Antibody recognition of sporulation initiation phosphotransferase F

The target, from Planctomycetota sporulation initiation phosphotransferase F: MVLEYPCLLITDDDRDLRETLQEVFQPLGFRTILAANGAEAVEIVRREPVHLALLDLHMPKLSGLEAIRRVKELQSRLPCILMSAALDEDIKEEAKRAQVFSVHAKPISFRDITSVVNDAMWQTYQWS

The starting binder, an antibody Fv with heavy and light variable domains: VH: QITLKESGPTLVKPTQTLTLTCTVSGFSFSSSYFNWIRQPPGKALEWLGVILTSGILKYNAAFMSRLTITKDNSKNQVVLTMNNMDPVDTATYYCARMSREIGEPPSFYWGQGTLVTVSS VL: DIQMTQSPSSLSASVGDRVTITCKASQDIDIYLAWYQQKPGKAPKLLIYDADKRETGVPDRFSGSGYGTDFTFTISSLQPEDIATYFCQQLYEYPYTFGQGTKLEIK

Predicted starting complex, target first:
């Protein structure tokens, strides 16, 4: 394996959720970076090597889907996982065009989001 | 040893829906990715899609509007559903396992396959 | 999608001959390539994974090499039981695409 401590970017405007997800993933071997909105997420990807991004769809300033489009311009193979409290077929179709790894309705259990992250890391980097 | 066996109808009429079941034994079902692949007579293999351990589905874009893959962990079964069958869909259909366990080859372990003929 | 171009499409050789089959990927796939043997009416059988690693129980005469876009599969001394179709598969990204196959016959 090439990666020792992959960087997970957690983007959500809910501070408690960002910090809780950080607590879930740091013991699993991730270095975590938190972003409060899509614009912060794009700037982080611009300046740092990010290996996986979790993004909420609905955020102030820049939506999660628009942020994903921009980060994919910077790093086309970056796996992005989109989360939304309101998920419909239009959103699923747009996410697919943006080449997201997967899309999930909120709430999502920590067991389920961990399983999704592990699949994304294995598929992309063969890291576990 | 690990086995995968495809079962379902061998003859389907055009426009009908194909349902194939892959029954899996001899290994940890929950630590595997299950793929469906087909091979038209005399032609190259075509990868159709995969269901991951998380339940995430990935499809070949050419088939995604007609294709559904599900699994039943209690029965160790993976199910392919393919709508609106056409004679060009005549092929041998395989299920294939890809392990996620460290120390196992990251490659396909194939079932025996089942020939599906689409003809009126 | 990553295209896998395999050559030759068919090959005749004598017992004891060295046989070489190639696959070329349309983009860099690192080492993530597998080689399979498929006999008529049978499912494919894994021979080589990660470009150069032999699966358990596969005879030493089968080998693979390559990295990036150019991959080679070799049978060092062809045996009568090696009559089959051989094909490569990339496992770098979805969809996991296949070469069109090489039909190997014994003269």
């Amino acid at each position: 394996m090439v990666l020792e401590y992959p960087c997970l970017l957690i983007t959500d405007d809910d501070r408690d959720l960002r910090e809780t997800l950080q607590e879930v993933f740091q013991p699993l071997g991730f270095r975590t970076i938190l972003a409060a909105n899509g614009a912060e997420a794009v700037e982080i990807v611009r300046r740092e090597p990010v290996h996986l991004a979790l993004l909420d769809l609905h955020m102030p300033k820049l939506s999660g889907l628009e942020a994903i489009r921009r980060v994919k311009e910077l790093q086309s193979r970056l796996p992005c996982i989109l989360m939304s409290a309101a998920l419909d077929e239009d959103i699923k179709e747009e996410a697919k065009r943006a080449q997201v790894f997967s899309v999930h309705a909120k709430p999502i259990s920590f067991r389920d989001i961990t399983s999704v992250v592990n699949d994304a890391m294995w598929q992309t980097y063969q890291w576990s | 040893q690990i086995t995968l066996k495809e079962s379902g109808p061998t003859l389907v009429k055009p426009t009908q829906t194909l349902t194939l079941t892959c029954t899996v034994s001899g290994f940890s079902f929950s630590s595997s990715y299950f793929n469906w692949i087909r091979q038209p007579p005399g032609k190259a293999l075509e990868w159709l899609g995969v269901i991951l351990t998380s339940g995430i589905l990935k499809y070949n874009a050419a088939f995604m509007s007609r294709l559904t893959i599900t699994k039943d962990n209690s029965k160790n079964q993976v199910v392919l559903t393919m709508n609106n069958m056409d004679p060009v869909d005549t092929a041998t259909y395989y299920c294939a396992r890809m392990s996620r366990e460290i120390g196992e080859p990251p490659s396909f372990y194939w079932g025996q396959g089942t020939l599906v003929t689409v003809s009126s | 999608d990553i295209q896998m171009t395999q050559s030759p499409s068919s090959l005749s050789a004598s017992v004891g001959d060295r046989v070489t089959i190639t696959c070329k990927a349309s983009q860099d796939i690192d080492i993530y390539l597998a080689w399979y043997q498929q006999k008529p009416g049978k499912a494919p059988k894994l021979l080589i994974y990660d470009a150069d690693k032999r699966e358990t129980g596969v005879p030493d005469r089968f080998s693979g090499s390559g990295y990036g876009t150019d991959f080679t599969f070799t049978i060092s001394s062809l045996q009568p039981e090696d009559i089959a179709t051989y094909f490569c598969q990339q496992l770098y990204e979805y969809p996991y695409t296949f070469g069109q196959g090489t039909k190997l016959e014994i003269k």

The site spans a target helix bearing Ser115, Val116, Asn118, Asp119, Trp122 and Gln123, and a neighbouring loop and strand bearing Phe101, Ser102 and His104. At the start, the heavy chain's CDR-H2 loop lies across both, while CDR-H1 and CDR-H3 meet the helix. The light chain reaches target Arg77, Gln123 and Gln126.

Binder residues are marked heavy or light, and numbering runs sequentially along each chain rather than by an antibody scheme. Prediction, rather than measurement, supplies every structure and outcome described here.

1. The first design carries heavy Ile56→Trp. The isoleucine, in CDR-H2, rests against target Phe101, Ser102, His104 and Val116. The substitution likely makes the antibody a much looser binder than the starting sequence, which remains the working design. No reliable bound arrangement emerges for the variant. A plausible reading is that the indole ring is too large for the space where the target's strand and helix meet.

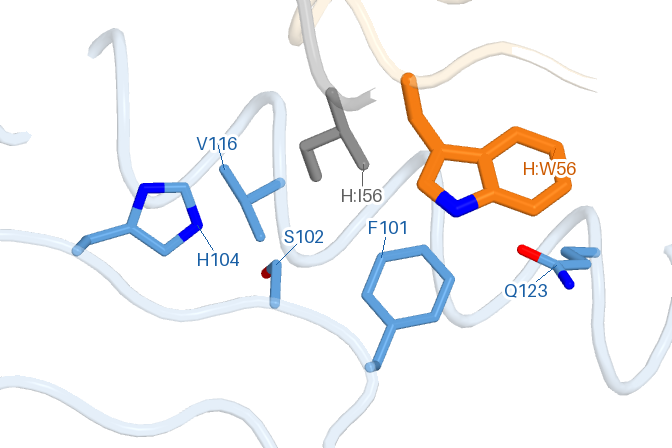
Heavy Ile56→Trp beside target Phe101, Ser102, His104, Val116 and Gln123, with the old side chain gray, the new one orange and target residues blue. The close-ups each come from a single predicted structure, whose polar contacts are dashed; some don't hold up in repeat predictions, and the text doesn't count them.

2. Light Tyr94→Val replaces a CDR-L3 ring that lies against target Gln123. It leaves the predicted hold on the target far tighter, and this variant becomes the working design. The valine only grazes target Gln123, but heavy Leu52 now meets that residue, and light Tyr92 gains a backbone hydrogen bond with target Gln126. Heavy Arg100 loses its packing against target Asn118. Since valine itself contributes little contact, the benefit may come from removing a bulky ring and letting the neighbouring loops settle.

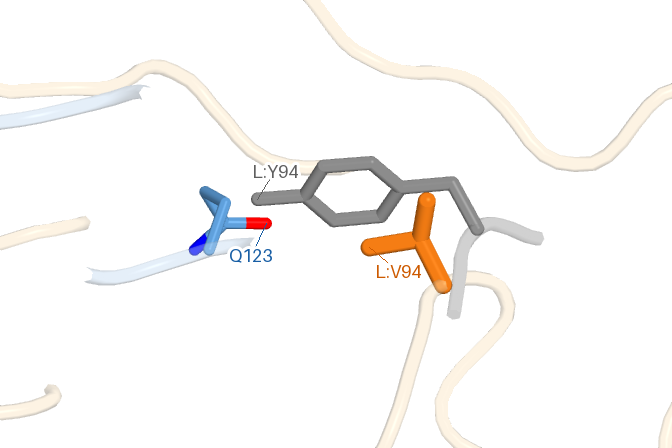
Light Tyr94→Val beside target Gln123.

3. Heavy Ser54→Leu alters a CDR-H2 residue that sits against target Ser115 and Val116 and makes both backbone and side-chain hydrogen bonds with target Asp119. With this substitution, predicted binding weakens sharply, and the serine stays. The variant cannot be placed on the target with confidence. Leucine has no hydroxyl to offer the carboxylate, and its bulk probably keeps the loop from approaching the helix closely.

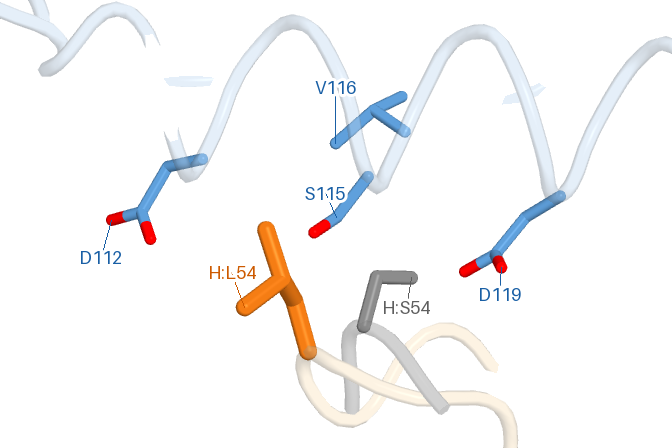
Heavy Ser54→Leu with target Asp112, Ser115, Val116 and Asp119.

4. Heavy Arg100→Leu changes a CDR-H3 residue that, in the working design, leans on target Trp122. Upon this substitution, the complex is expected to form less readily, so the working design is unchanged. Leucine still contacts the tryptophan, and heavy Thr53 gains a backbone hydrogen bond with target Asp119. These contacts do not explain the decline, although losing a positive charge near that aspartate may contribute.

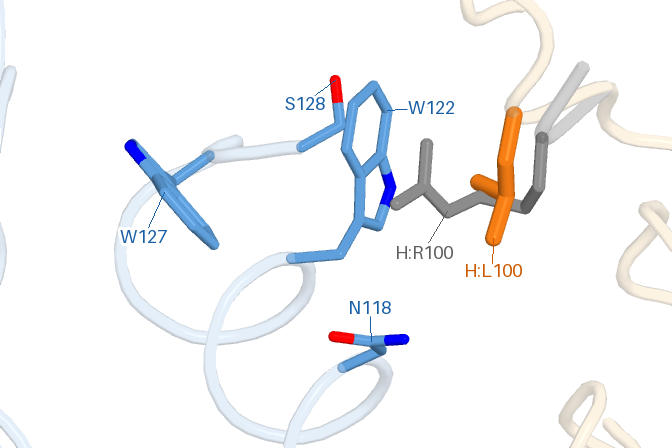
Heavy Arg100→Leu with target Asn118, Trp122, Trp127 and Ser128.

5. Heavy Ile56→Leu puts an isomer in place of the side chain that touches target Phe101, Ser102, His104 and Val116. In the prediction, the variant looks like a much worse binder than the working design and is set aside. Leucine no longer reaches target His104 but keeps the other partners, a small difference for so large an effect. Shape may be what counts, since isoleucine branches at the β-carbon, next to the backbone, whereas leucine branches farther out.

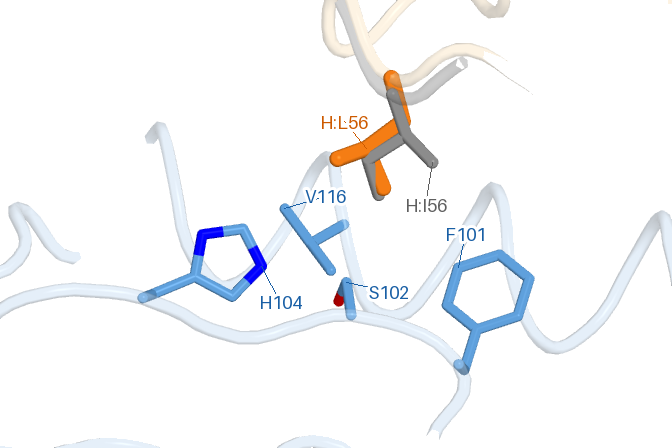
Heavy Ile56→Leu with target Phe101, Ser102, His104 and Val116.

6. This design combines heavy Leu52→Phe/Ile56→Val/Arg100→Pro. Beforehand, the leucine touches target Asp119 and Gln123, the isoleucine the patch around target Phe101, and the arginine target Trp122. In the variant, modelled recognition of the target is better, and all three substitutions pass into the working design. Heavy Phe52 adds contact with target Phe101, heavy Val56 keeps the patch apart from target His104, and heavy Pro100 lies on target Trp122 while gaining a backbone hydrogen bond with target Ser128. The backbone hydrogen bond with target Gln126 moves from light Tyr92 to light Leu91, and light Tyr96 loses a hydrogen bond to target Gln123. Aromatic packing and a stiffer CDR-H3 could both help, but this design alone cannot divide the credit. It does suggest that contact with target His104 is dispensable.

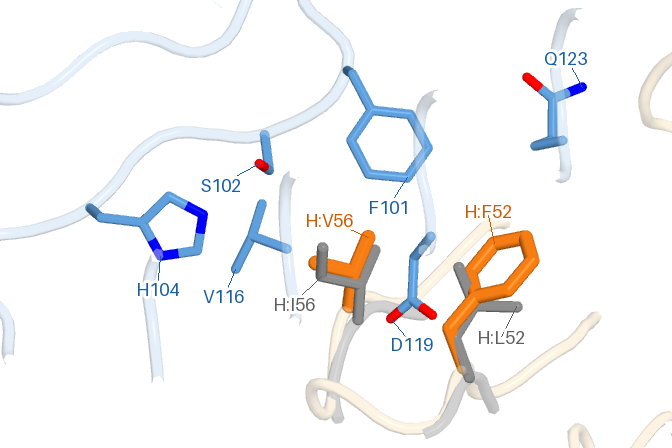
Heavy Leu52→Phe/Ile56→Val with target Phe101, Ser102, His104, Val116, Asp119 and Gln123.

7. Heavy Tyr33→Leu/Phe52→Ile/Lys58→Asn spans CDR-H1 and CDR-H2. The tyrosine hydrogen-bonds to target Asp119 and lies against target Trp122, the phenylalanine touches target Phe101, Asp119 and Gln123, and the lysine rests on target Phe101 and bonds to its backbone. Together the substitutions likely make a far looser binder, and none is kept. No dependable model of the complex results. Losing aromatic surface and well-placed hydrogen-bond donors is a reasonable explanation, though the individual costs cannot be separated.

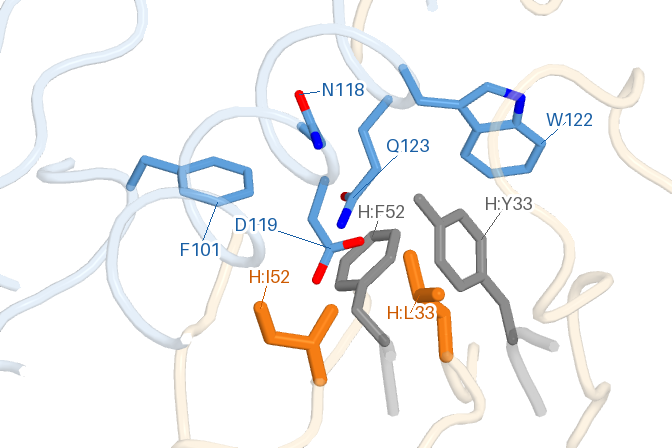
Heavy Tyr33→Leu/Phe52→Ile with target Phe101, Asn118, Asp119, Trp122 and Gln123.

8. Heavy Lys58→Met replaces the side chain that lies along target Phe101 and donates a hydrogen bond to its backbone. It leaves the computed hold on the target much looser, and the lysine is retained. Methionine still touches target Phe101 and also reaches target Gln123, but the hydrogen bond is gone. Because the packing survives, the lysine's terminal ammonium group appears to be the important feature.

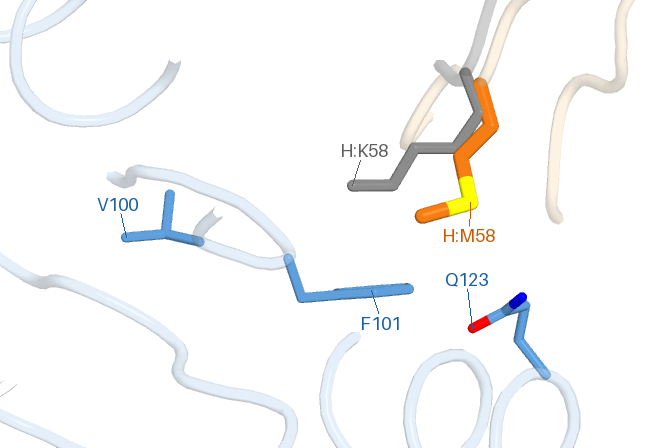
Heavy Lys58→Met with target Val100, Phe101 and Gln123.

9. Heavy Thr53→Arg lengthens a CDR-H2 residue that only brushes target Ser115 and Asp119 in the working design. With this substitution, predicted binding holds about steady, and the threonine stays. The arginine forms a salt bridge with target Asp119. That carboxylate already has hydrogen-bond partners, so the added attraction may do no more than repay the cost of ordering and desolvating a long, charged side chain.

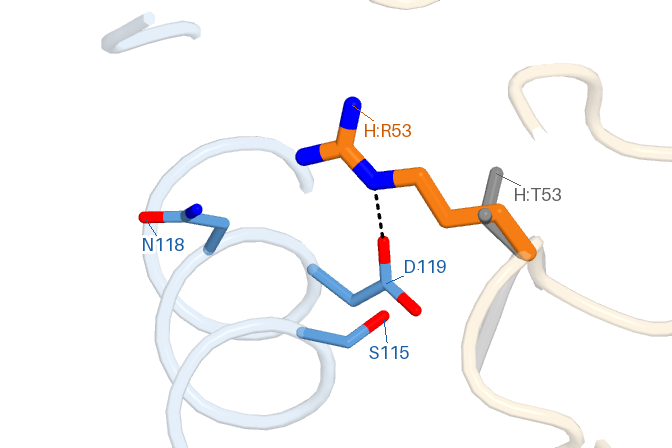
Heavy Thr53→Arg with target Ser115, Asn118 and Asp119.

10. Heavy Val56→Ser puts a small polar group where valine contacts target Phe101, Ser102 and Val116. Upon this substitution, the complex is predicted to form far less readily, and the valine remains. The variant's position on the target is uncertain. Serine probably covers this largely nonpolar patch poorly. Taken with the tryptophan and leucine variants, the result points to a compact, β-branched hydrophobic residue at heavy position 56.

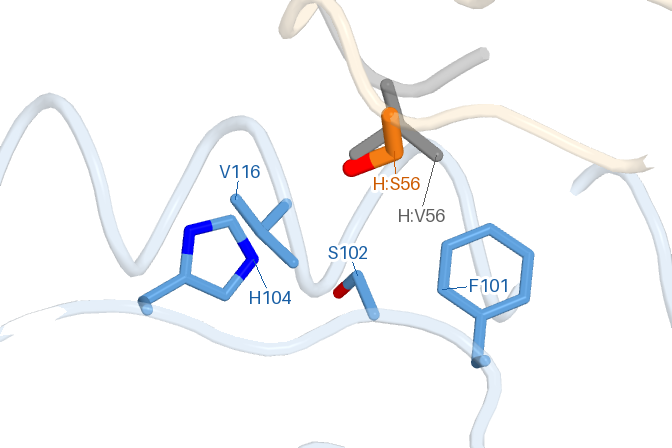
Heavy Val56→Ser with target Phe101, Ser102, His104 and Val116.

11. Heavy Tyr33→Asn/Phe52→Tyr/Thr53→His changes the surroundings of target Asp119. The original tyrosine bonds to that aspartate and touches target Trp122, the phenylalanine spans target Phe101, Asp119 and Gln123, and the threonine makes only glancing contact. As modelled, the variant looks like a much worse binder, so the working design stands. No convincing complex is obtained, and no single substitution can be blamed. Asparagine may be too short to stand in for heavy Tyr33, or the other new side chains may crowd the helix.

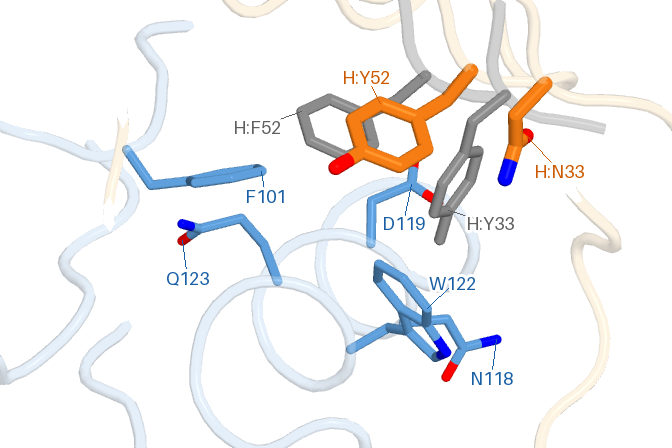
Heavy Tyr33→Asn/Phe52→Tyr, overlaid on the working design's pose, with target Phe101, Asn118, Asp119, Trp122 and Gln123.

12. Heavy Ser99→Thr/heavy Pro100→Ala/light Leu91→Gln involves CDR-H3 and CDR-L3. The serine skims target Trp122, the proline rests on that ring and has a backbone hydrogen bond with target Ser128, and the leucine has one with target Gln126. In this variant, predicted recognition is far poorer, and the substitutions are dropped. Its contacts cannot be assigned reliably. Backbone hydrogen bonds depend on loop shape, so a change in either loop's conformation is a possible cause.

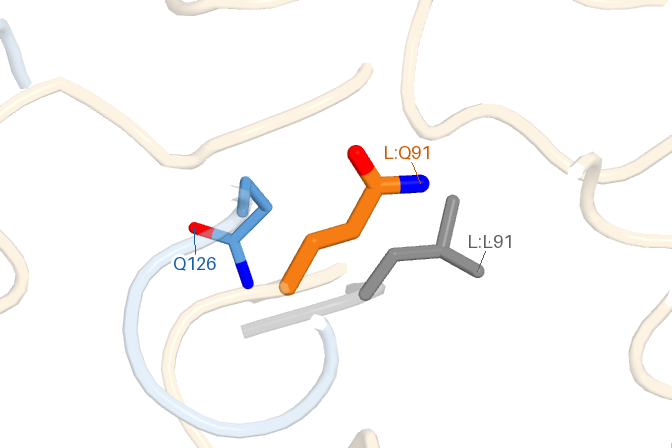
Light Leu91→Gln beside target Gln126.

13. Heavy Pro100→Arg restores the starting residue where proline engages target Trp122 and Ser128. The substitution likely makes the antibody a much looser binder than the working design, which keeps its proline. Arginine touches target Asn118 and Trp122 and forms a salt bridge with target Asp119, and light Tyr92 regains its backbone bond with target Gln126, but the bond with target Ser128 disappears. This reversal isolates one substitution from design 6 and shows that proline matters in this setting, probably by holding CDR-H3 in a shape suited to the end of the target chain.

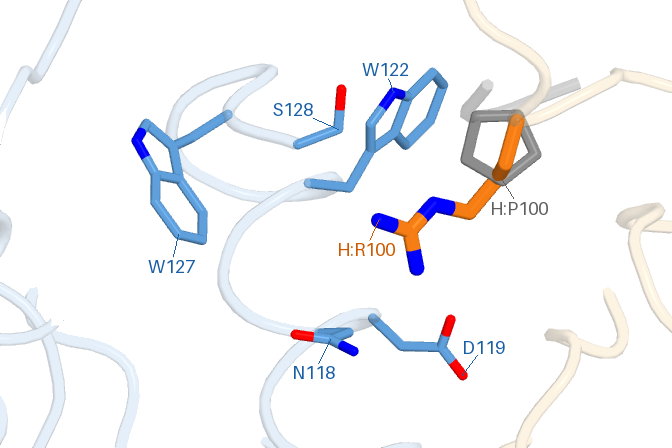
Heavy Pro100→Arg with target Asn118, Asp119, Trp122, Trp127 and Ser128.

14. The next design carries heavy Ser54→Thr/heavy Lys58→Met/light Tyr96→Met. The serine hydrogen-bonds to target Asp119 and the lysine to the backbone of target Phe101, while the tyrosine lightly touches target Trp122 and Gln123. The combination leaves the expected hold on the target far looser and is not carried forward. It yields no well-defined binding geometry. Heavy Lys58→Met is costly by itself in design 8 and could account for the result, so little can be concluded about the other two substitutions.

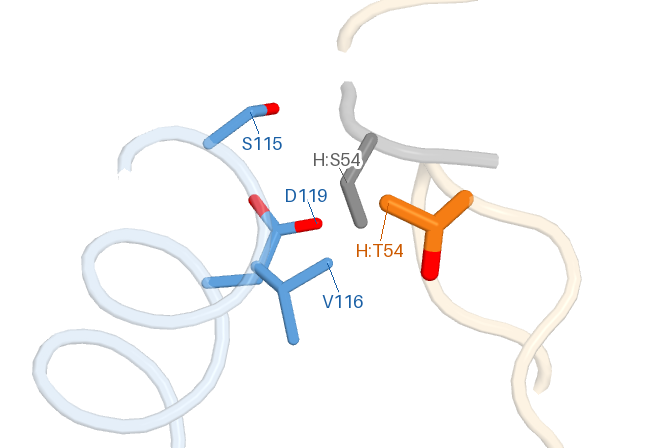
Heavy Ser54→Thr with target Ser115, Val116 and Asp119.

15. Heavy Pro100→Glu places an acidic side chain where proline lies on target Trp122 and makes its backbone bond with target Ser128. With this substitution, computed binding weakens greatly, and the proline stays. No trustworthy placement of the antibody is found. Glutamate presumably releases the constraint that proline puts on the loop, and it may also be repelled by nearby target Asp119.

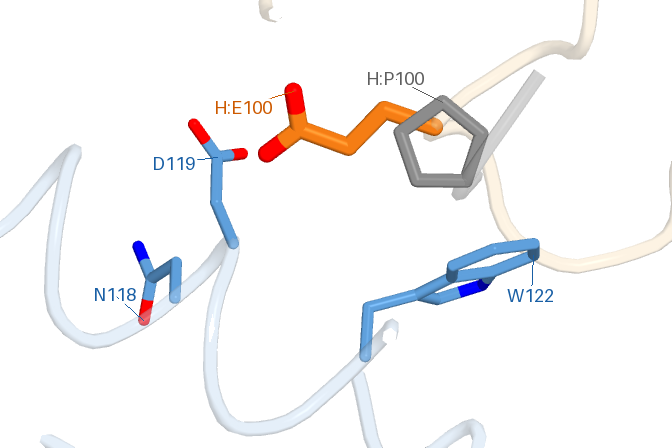
Heavy Pro100→Glu, overlaid on the working design's pose, with target Asn118, Asp119 and Trp122.

16. Light Val94→Leu extends a side chain that only just reaches target Gln123. Upon this substitution, the complex is predicted to form more readily, and the variant becomes the working design. Leucine sits against target Gln123, and light Tyr96 recovers its hydrogen bond to the same residue. A medium-sized aliphatic group seems to fill space that valine leaves open, without the bulk of the original tyrosine.

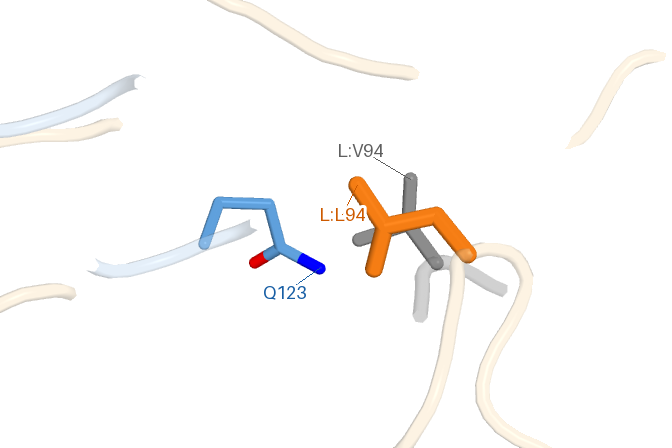
Light Val94→Leu beside target Gln123.

Design 16 is the best overall and is predicted to bind far better than the starting antibody, with a confidently modelled interface. It carries heavy Leu52→Phe/Ile56→Val/Arg100→Pro and light Tyr94→Leu.

Its sequence: VH: QITLKESGPTLVKPTQTLTLTCTVSGFSFSSSYFNWIRQPPGKALEWLGVIFTSGVLKYNAAFMSRLTITKDNSKNQVVLTMNNMDPVDTATYYCARMSPEIGEPPSFYWGQGTLVTVSS VL: DIQMTQSPSSLSASVGDRVTITCKASQDIDIYLAWYQQKPGKAPKLLIYDADKRETGVPDRFSGSGYGTDFTFTISSLQPEDIATYFCQQLYELPYTFGQGTKLEIK

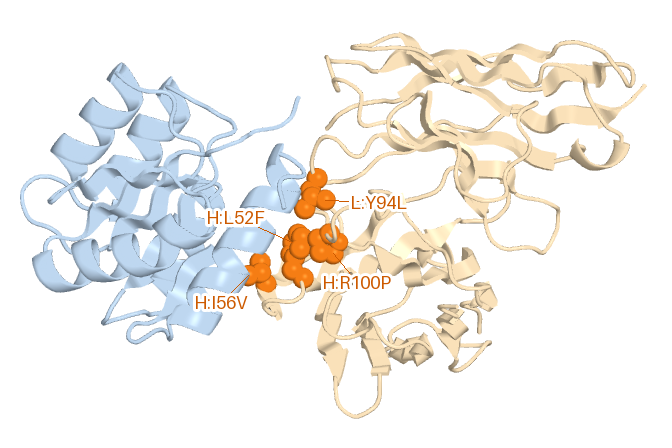
The whole final complex, with the target pale blue, the binder pale orange and the side chains that differ from the start as orange spheres.

The predictions favor a binder that surrounds target Asp119 with neutral hydrogen-bond donors, here heavy Tyr33, Thr53 and Ser54, with a small side chain at the last of these. The patch around target Phe101 and Val116 is best served by a compact, β-branched hydrophobic residue at heavy position 56 and by heavy Lys58, which in the final model bonds to the backbone of target Val100 and Phe101. Heavy Phe52 links this patch to the helix, although neither its contribution nor that of heavy Tyr33 is tested alone.

Toward the end of the target chain, the predictions favor proline at heavy position 100, which lies against target Trp122 along with heavy Met98 and Pro106. They also favor leucine at light position 94, against target Gln123 and beside the hydrogen bond from light Tyr96. Light Tyr92 and Glu93 engage target Arg77 but are never varied.

The predictions argue against leucine at heavy position 54, against a bulky, polar or differently branched residue at heavy position 56, and against removing the amine of heavy Lys58 or the ring of heavy Pro100. Tyrosine is the least favored of the residues tried at light position 94. Adding a salt bridge to target Asp119 brings no predicted gain from heavy position 53 or 100, which suggests that this surface rewards close fit and well-placed hydrogen bonds more than extra charge.